# Mutating a nanobody against a Bacillales adhesin

The target is an adhesin from Bacillales: MNVTSDAVEFLKSVVEEKGAEGIRFFKAGEGCCGPSFGLGLDPSQESDQIHQLDGLQLAVDAELKDSVDAITLDVEETPEGPQIVMLGGNAC

The starting nanobody, numbered sequentially along its chain, is: EVQLVESGGGLVQPGGSLTLSCAASGFESDIHSMAWYRQAPGKKRELVAGINELVGPEYMDSVKGRFTISRDNAKNSVYLQMNSLRAEDTAVYYCAALGYDGGTYYYYWGQGTLVTVSS

The predicted pose of the binder on its target:
């Protein structure tokens, strides 16, 4: 899984503002987006694969470790402000 | 109790527009994502558009540029603006929401609203 420098900086600011441990890439369940996964501010779980990215903790659900290799997180500016975009996969 | 209430479906001519709405209630915490699915007769249910609290909107290829999903976090509501409608968009449209409770993620589904695109 790839996270651009801009996305790391943005996510670090969100994590700090919310007082979260980091971000979590989670399995979203059946019926959402094919091999379904989501991104949230949830605490890591014991089986998660932990990545440290310049002070940002990214936890990946163990069931997704092979599914995230082709995914890139980037940030896009919108009229409503910056938003994370997920390239090479589907967000749910 | 969690409920999803859909509205806005109907009969429209090709090239027309509709706005679908879905209001979610009964969630104890913020909803992580909301999405619209559709199912045409004899076809499997397919994702039309989805929106997440951190990630920007995603669309199936055939609706990009024609459909816009948006979310009102204060109301836990999601909207689907459908423009330039085609006969192939005819389906029952379902709202879905992803909730989180105690480390587990749950999907909830609405009852569906019918969209018919017919000349």

All structures and binding outcomes here are computed predictions, and none comes from an experiment.

## Step 1: p.Asn52Tyr, p.Leu98Ile and p.Tyr105Trp

What happens when the binder takes larger side chains at 52 (CDR2) and 105 (CDR3), plus isoleucine at 98 (CDR3)?

The variant ranks worse than its parent sequence, the best design so far. In the parent, Asn52 hydrogen-bonds to the backbone of target Leu39, Leu98 rests on target Phe26 and Ala28, and Tyr105 hydrogen-bonds to target Arg24 and Asp42. The variant cannot be placed reliably, and no single mutation can be blamed.

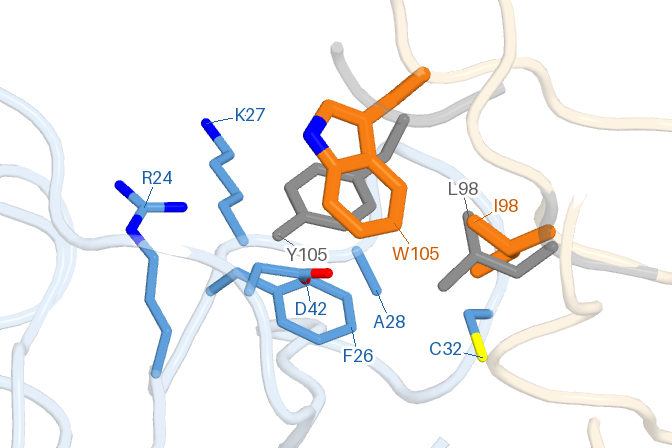
p.Tyr105Trp and p.Leu98Ile are overlaid on the parent pose near target Arg24, Phe26 and Asp42, with old side chains gray, new ones orange and target residues blue. The close-ups each come from a single predicted structure, whose polar contacts are dashed; the text goes by what most predictions agree on, which may be fewer bonds.

## Step 2: p.Tyr100Asp and p.Tyr107Trp

How does CDR3 fare with aspartate and tryptophan replacing two tyrosines?

Predicted binding is reduced. The parent's Tyr100 lies against target Asp42, and its Tyr107 against target Ala28 and Gly29. The new pose is uncertain; Asp100 might repel target Asp42, but the tryptophan could also contribute.

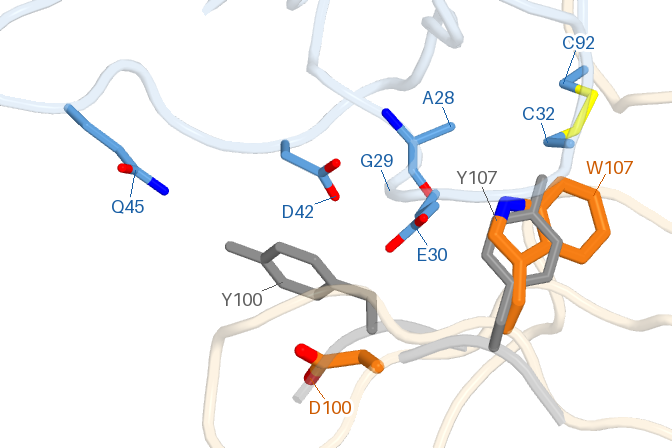
p.Tyr107Trp and p.Tyr100Asp are overlaid on the parent pose near target Ala28, Gly29 and Asp42.

## Step 3: p.Pro57Ala

What does exchanging a CDR2 proline for alanine do?

The modelled interface deteriorates, leaving no dependable pose. Binder Pro57 only grazes target Gln83, so contacts do not explain this. Its rigid ring may help shape the loop.

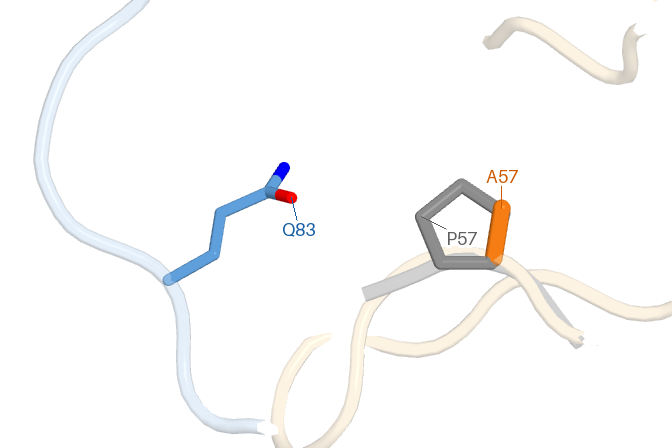
p.Pro57Ala is superimposed on the parent pose beside target Gln83.

## Step 4: p.His32Val

How does a small hydrophobic residue do at CDR1 position 32?

It ranks worse. Binder His32 touches target Phe26 and hydrogen-bonds to target Asp42. Valine's side chain cannot make that bond, which may be why the variant has no clear placement.

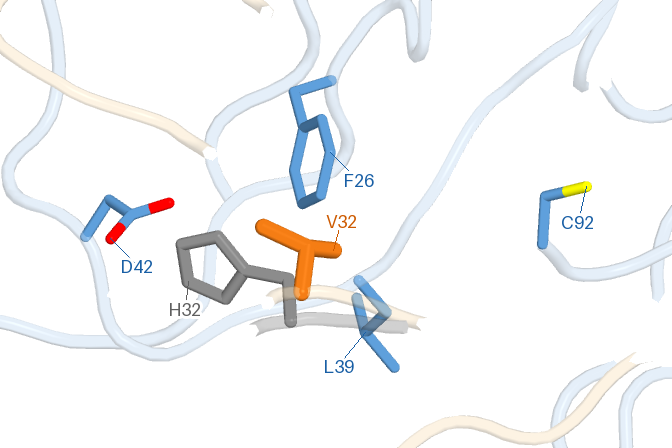
p.His32Val is overlaid on the parent pose near target Phe26 and Asp42.

## Step 5: p.Gly56Arg

What follows when a CDR2 glycine becomes arginine?

Predicted binding is greatly improved, and this becomes the parent sequence. Arg56 keeps the backbone hydrogen bond to target Ile84, while its side chain lies along target Val85 and forms a salt bridge with target Glu76. A long chain with a positive tip appears to suit this hydrophobic and acidic pair.

The pose also shifts. Binder Tyr37 and Leu47, both in the framework, reach target Glu30 and Gly31 respectively, and binder Glu58 hydrogen-bonds to target Ser36. Binder Leu54 leaves target Gly40.

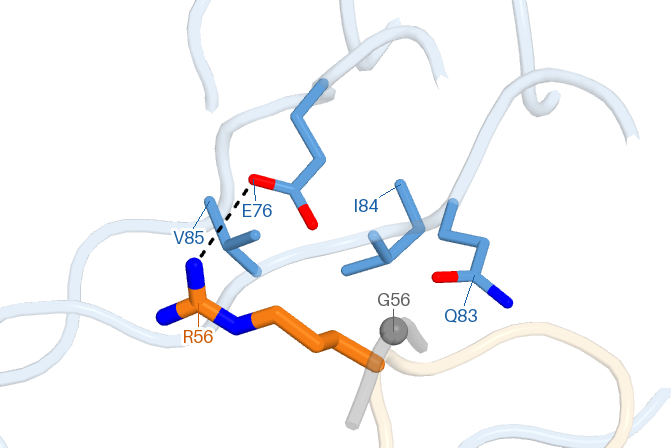
p.Gly56Arg is shown with target Glu76, Ile84 and Val85.

## Step 6: p.Val55Leu

What does a longer aliphatic side chain do at CDR2 position 55?

The design ranks worse. Leucine keeps valine's contacts with target Leu39, Ile84 and Met86 and adds target Gly38. The contacts do not account for the loss, and touching more residues need not mean a better fit.

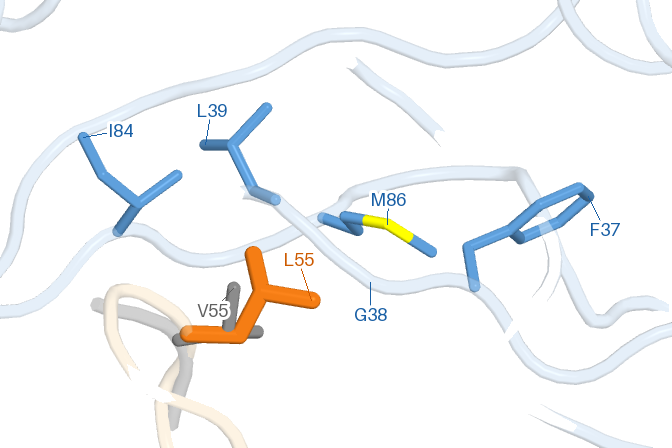
p.Val55Leu appears among target Gly38, Leu39, Ile84 and Met86.

## Step 7: p.Thr104Arg

How does a positive charge at CDR3 position 104 affect the design?

Predicted binding is essentially unchanged, and the parent sequence stays. Neither threonine nor arginine makes lasting contact with the target, so the charge presumably has no partner.

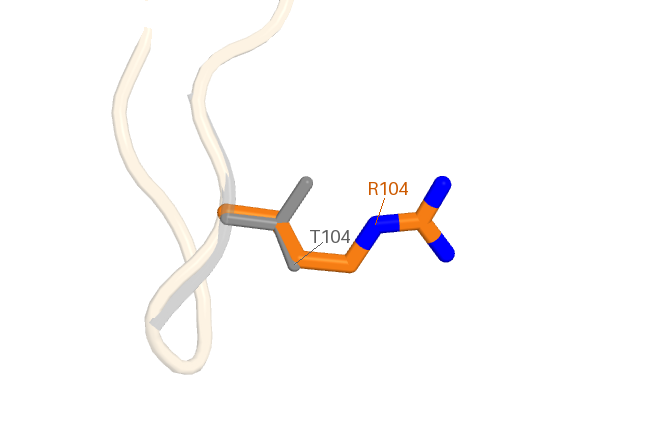
p.Thr104Arg is shown with no target residue near enough to draw.

## Step 8: p.Val55Phe and p.Leu98Met

What comes of pairing phenylalanine at 55 with methionine at 98?

The modelled interface deteriorates sharply. In the parent, Val55 sits against target Leu39, Ile84 and Met86, and Leu98 against target Phe26. The ring may be too bulky for its patch, but with two mutations and no trustworthy pose, the cause remains open.

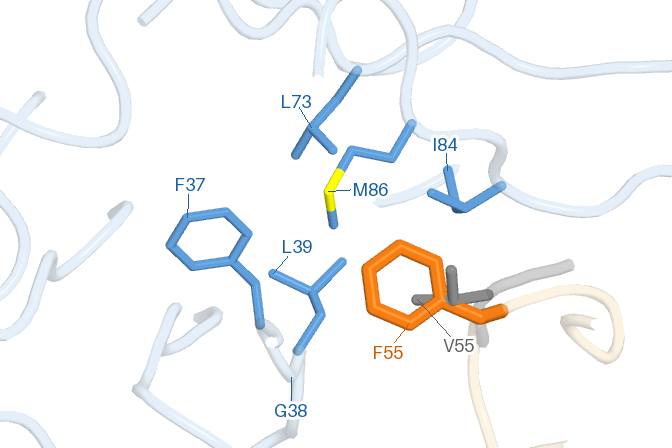
p.Val55Phe is drawn with target Leu39, Ile84 and Met86.

## Step 9: p.Leu54Met, p.Arg56Ala and p.Leu98Ile

How do methionine and alanine in CDR2 combine with isoleucine in CDR3?

Together they rank worse. Ala56 retains the backbone bond to target Ile84 but loses target Glu76 and Val85, a plausible cost. The other mutations cloud that reading: Met54 trades target Val14 for Ile23 and Gly40, and Ile98 adds target Ala28.

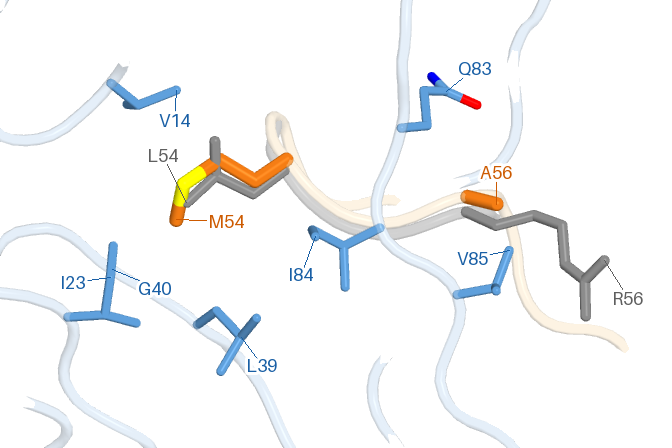
p.Leu54Met and p.Arg56Ala appear near target Val14, Ile23, Ile84 and Val85.

## Step 10: p.Arg56Asn

What if position 56 alone changes, to asparagine?

Predicted binding is greatly reduced, and the pose becomes uncertain. Short, neutral asparagine cannot form the salt bridge with target Glu76 and probably covers target Val85 less well.

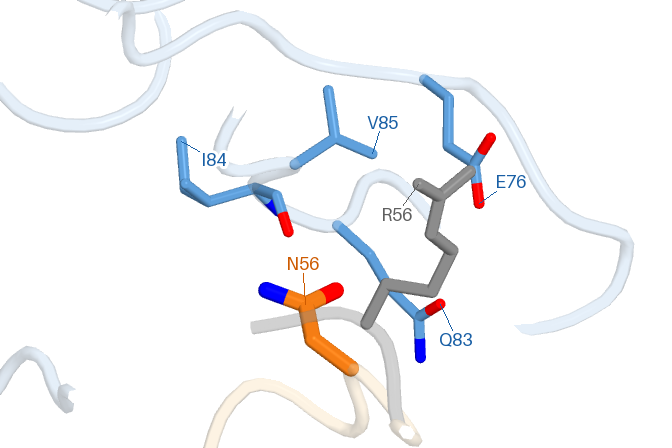
p.Arg56Asn is overlaid on the parent pose near target Glu76 and Val85.

## Step 11: p.Tyr100Met

How does methionine compare with tyrosine at CDR3 position 100?

It ranks far worse, with no reliable placement. Binder Tyr100 leans on target Asp42, a contact that hardly explains so large an effect. The rigid ring may also support the loop's shape.

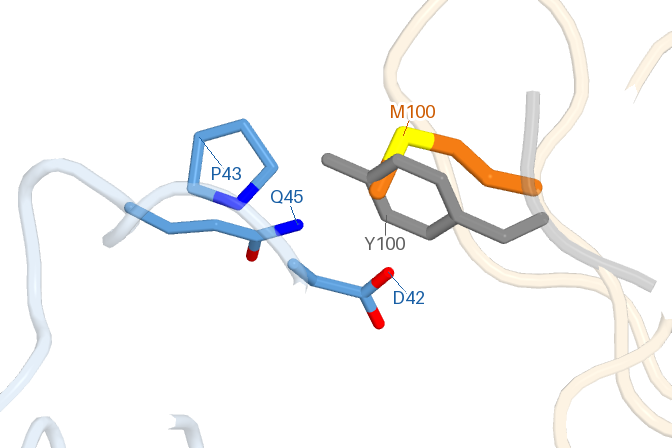
p.Tyr100Met is shown with target Asp42, Pro43 and Gln45.

## Step 12: p.His32Tyr

What does a larger ring do at position 32?

The modelled interface deteriorates severely, and no clear pose emerges. Tyrosine can donate a hydrogen bond, but it may be too long to reproduce histidine's fit against target Phe26 and Asp42.

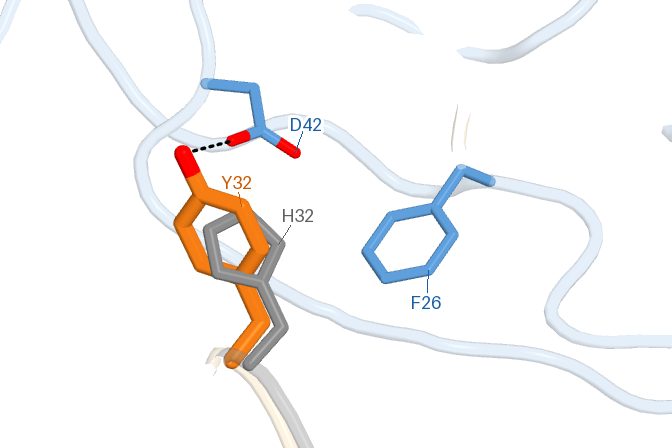
p.His32Tyr appears beside target Phe26 and Asp42.

## Step 13: p.His32Ile, p.Val55Ile and p.Leu98Asp

What results from isoleucines at 32 and 55 and an aspartate at 98?

Predicted binding is reduced, and the pose shifts. Ile32 leaves target Phe26 and Asp42 for Lys18 and Leu41, while Ile55 loses target Ile84. Asp98 gives up target Phe26 and sits near target Asp42, where repulsion is likely. The framework contacts with target Glu30 and Gly31 also disappear. Each mutation's share is unknown.

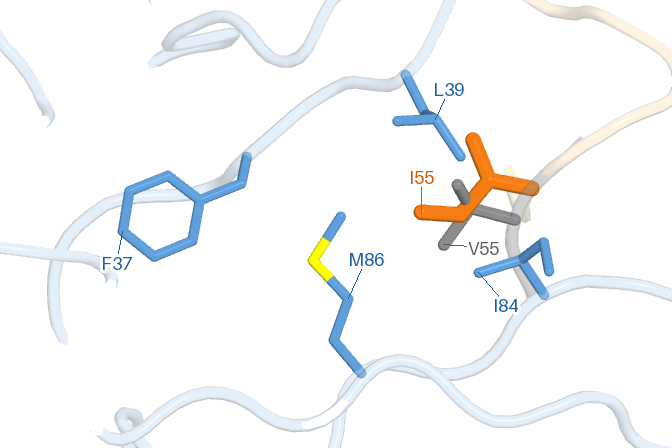
p.Val55Ile is drawn with target Leu39, Ile84 and Met86.

## Step 14: p.Ser33Asn

What happens when a CDR1 serine becomes asparagine?

The variant ranks better and becomes the parent sequence. Ser33 only brushes target Ala28, whereas Asn33 settles against it, perhaps filling a small gap. Binder Asn52 also gains contact with target Gly38, although binder Asp61 loses target Cys92.

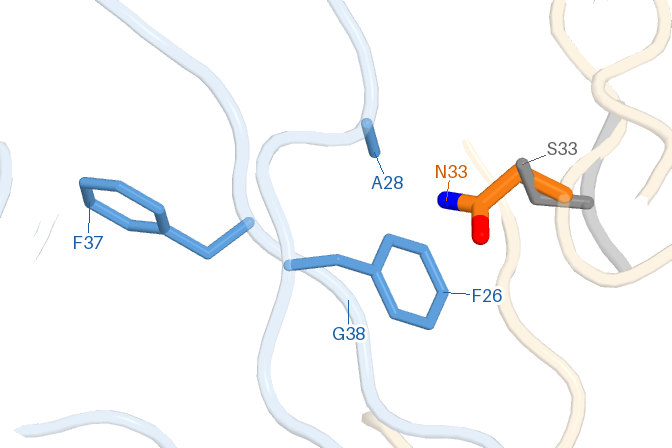
p.Ser33Asn is shown near target Phe26, Ala28 and Gly38.

## Step 15: p.His32Asn and p.Asn33Ser

What if asparagine moves to 32 and serine returns to 33?

Predicted binding is much reduced. Asn32 still touches target Phe26 but lacks the hydrogen bond to target Asp42, and Ser33 scarcely reaches the target. The drop exceeds the previous step's gain, suggesting that the change at 32 adds its own cost.

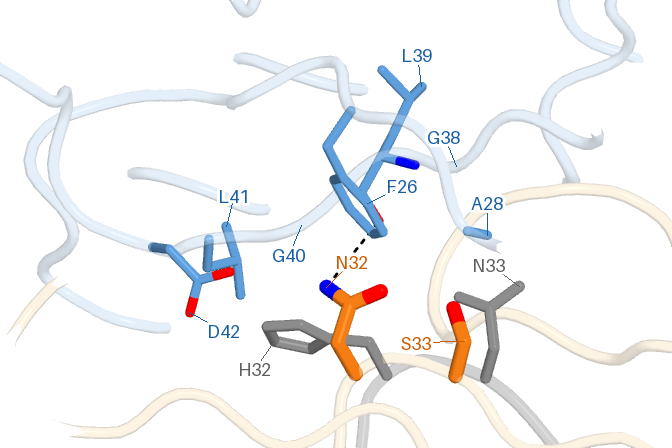
p.His32Asn and p.Asn33Ser appear with target Phe26, Ala28 and Asp42.

## Step 16: p.His32Asn, p.Asn33Ser and p.Val55Leu

How does that pair fare alongside leucine at 55?

This variant also ranks far worse than the parent sequence. Asn32 bonds to the backbone of target Leu39 instead of to Asp42, Ser33 makes no stable contact, and Leu55 trades target Met86 for Gly38. The framework loses target Glu30 and Gly31. The new hydrogen bond apparently cannot offset these changes.

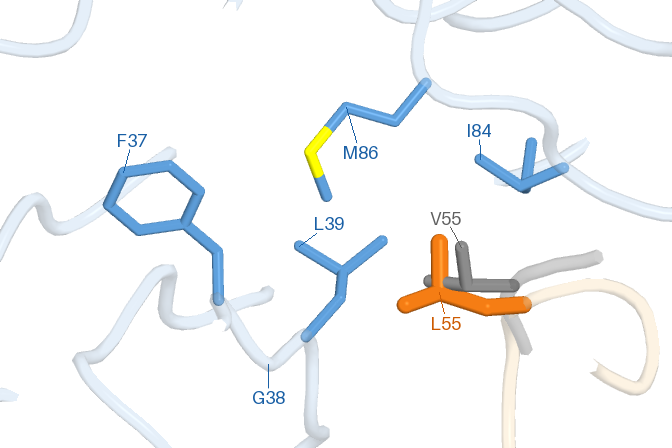
p.Val55Leu is shown near target Gly38, Leu39, Ile84 and Met86.

## Step 17: p.Asn52Ile and p.Arg56Lys

What do isoleucine at 52 and lysine at 56 do in CDR2?

The modelled interface deteriorates greatly, leaving the pose in doubt. Isoleucine has no polar side chain to bond with the backbone of target Leu39. Lysine keeps the charge but may not match arginine's reach toward target Glu76. Either or both could be responsible.

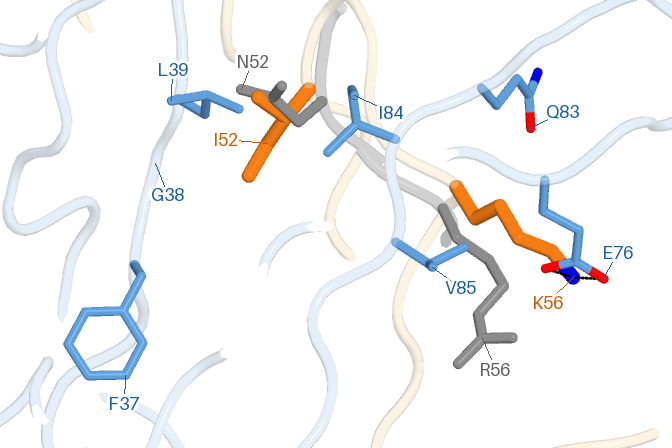
p.Arg56Lys and p.Asn52Ile are overlaid on the parent pose near target Leu39 and Glu76.

## Step 18: p.His32Lys and p.Leu98Val

How does the design respond to lysine at 32 and valine at 98?

Predicted binding is improved, and both mutations enter the parent sequence. Lys32 stays against target Phe26 and replaces the hydrogen bond to target Asp42 with a salt bridge. The smaller Val98 still touches target Phe26 and Ala28. Nearby, binder Asn33 gains target Phe26 and binder Tyr107 gains packing against target Lys27, while contacts with target Gly38 and Pro43 are lost. The charge pair is a plausible cause, though lysine is never tested alone.

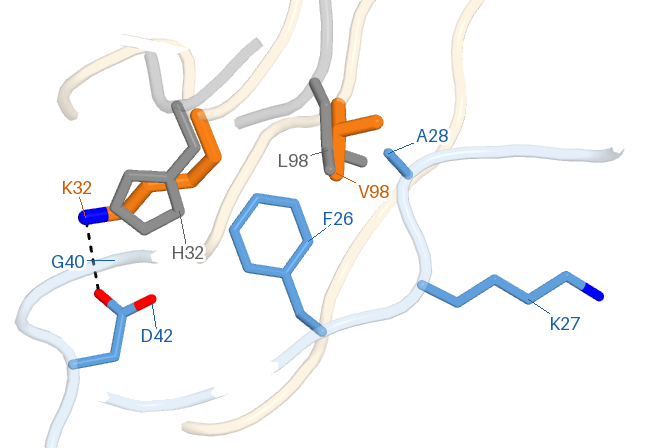
p.His32Lys and p.Leu98Val are drawn with target Phe26, Ala28 and Asp42.

## Step 19: p.Glu28Ile, p.Val55Ile and p.Tyr107Thr

What follows from isoleucines at 28 (CDR1) and 55 (CDR2), with threonine at 107 (CDR3)?

The design ranks better, and all three are kept. Binder position 28 has no persistent target contact before or after. Ile55 holds target Leu39 and Met86 and swaps Ile84 for Gly38, while Thr107 loses tyrosine's contacts with target Lys27.

Elsewhere, binder Asn33 gains a hydrogen bond to the backbone of target Phe37, and binder Tyr105 gains packing against target Asp42. However, binder Asp30 approaches that same acid, and binder Val98 leaves target Phe26. These mixed changes give no clear explanation for the gain.

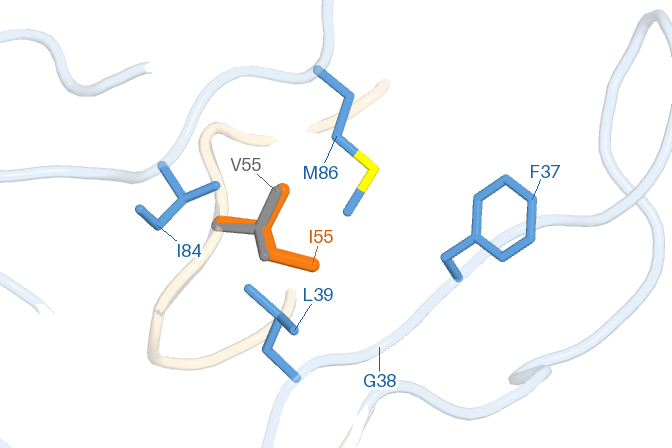
p.Val55Ile appears among target Gly38, Leu39, Ile84 and Met86.

## What does this target want from a binder?

The design from step 19 is the best overall and ranks far better than the start: EVQLVESGGGLVQPGGSLTLSCAASGFISDIKNMAWYRQAPGKKRELVAGINELIRPEYMDSVKGRFTISRDNAKNSVYLQMNSLRAEDTAVYYCAAVGYDGGTYYTYWGQGTLVTVSS

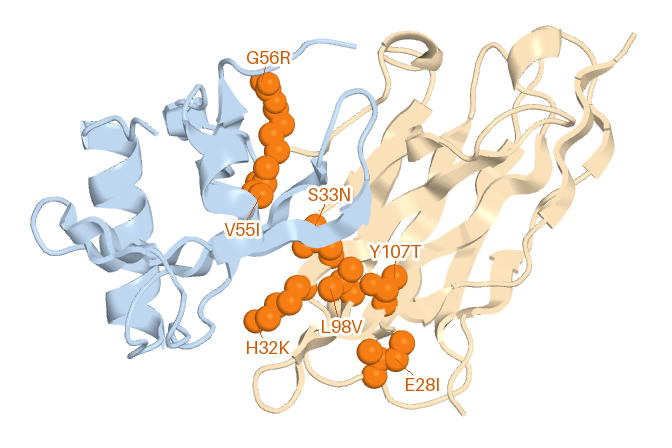
The final complex shows the target in pale blue and the binder in pale orange, with side chains that differ from the start as orange spheres.

This design carries p.Glu28Ile, p.His32Lys, p.Ser33Asn, p.Val55Ile, p.Gly56Arg, p.Leu98Val and p.Tyr107Thr. Only the gains from Arg56 and Asn33 are isolated by single mutations.

In CDR2, the predictions most clearly favor arginine at 56, reaching target Glu76 and Val85 while its backbone bonds to target Ile84. They also favor keeping binder Pro57, with valine or isoleucine at 55 against target Leu39 and Met86. Binder Asn52 and Leu54 give target Leu39 a polar and a hydrophobic partner, though neither is varied alone. Framework Tyr37 and Leu47 extend the binder's contact to target Glu30 and Gly31.

Around target Phe26, Ala28 and Asp42, the predictions favor a binder with lysine or histidine at 32, engaging both the ring and the acid. The best designs add asparagine at 33, an aliphatic residue at 98, and tyrosines at 100 and 105.

The predictions disfavor valine or tyrosine at binder position 32, leucine at 55, asparagine at 56, alanine at 57 and methionine at 100. Less certainly, because the evidence comes from combined mutations, they argue against asparagine at 32, an aromatic ring at 55 and acidic side chains at 98 or 100.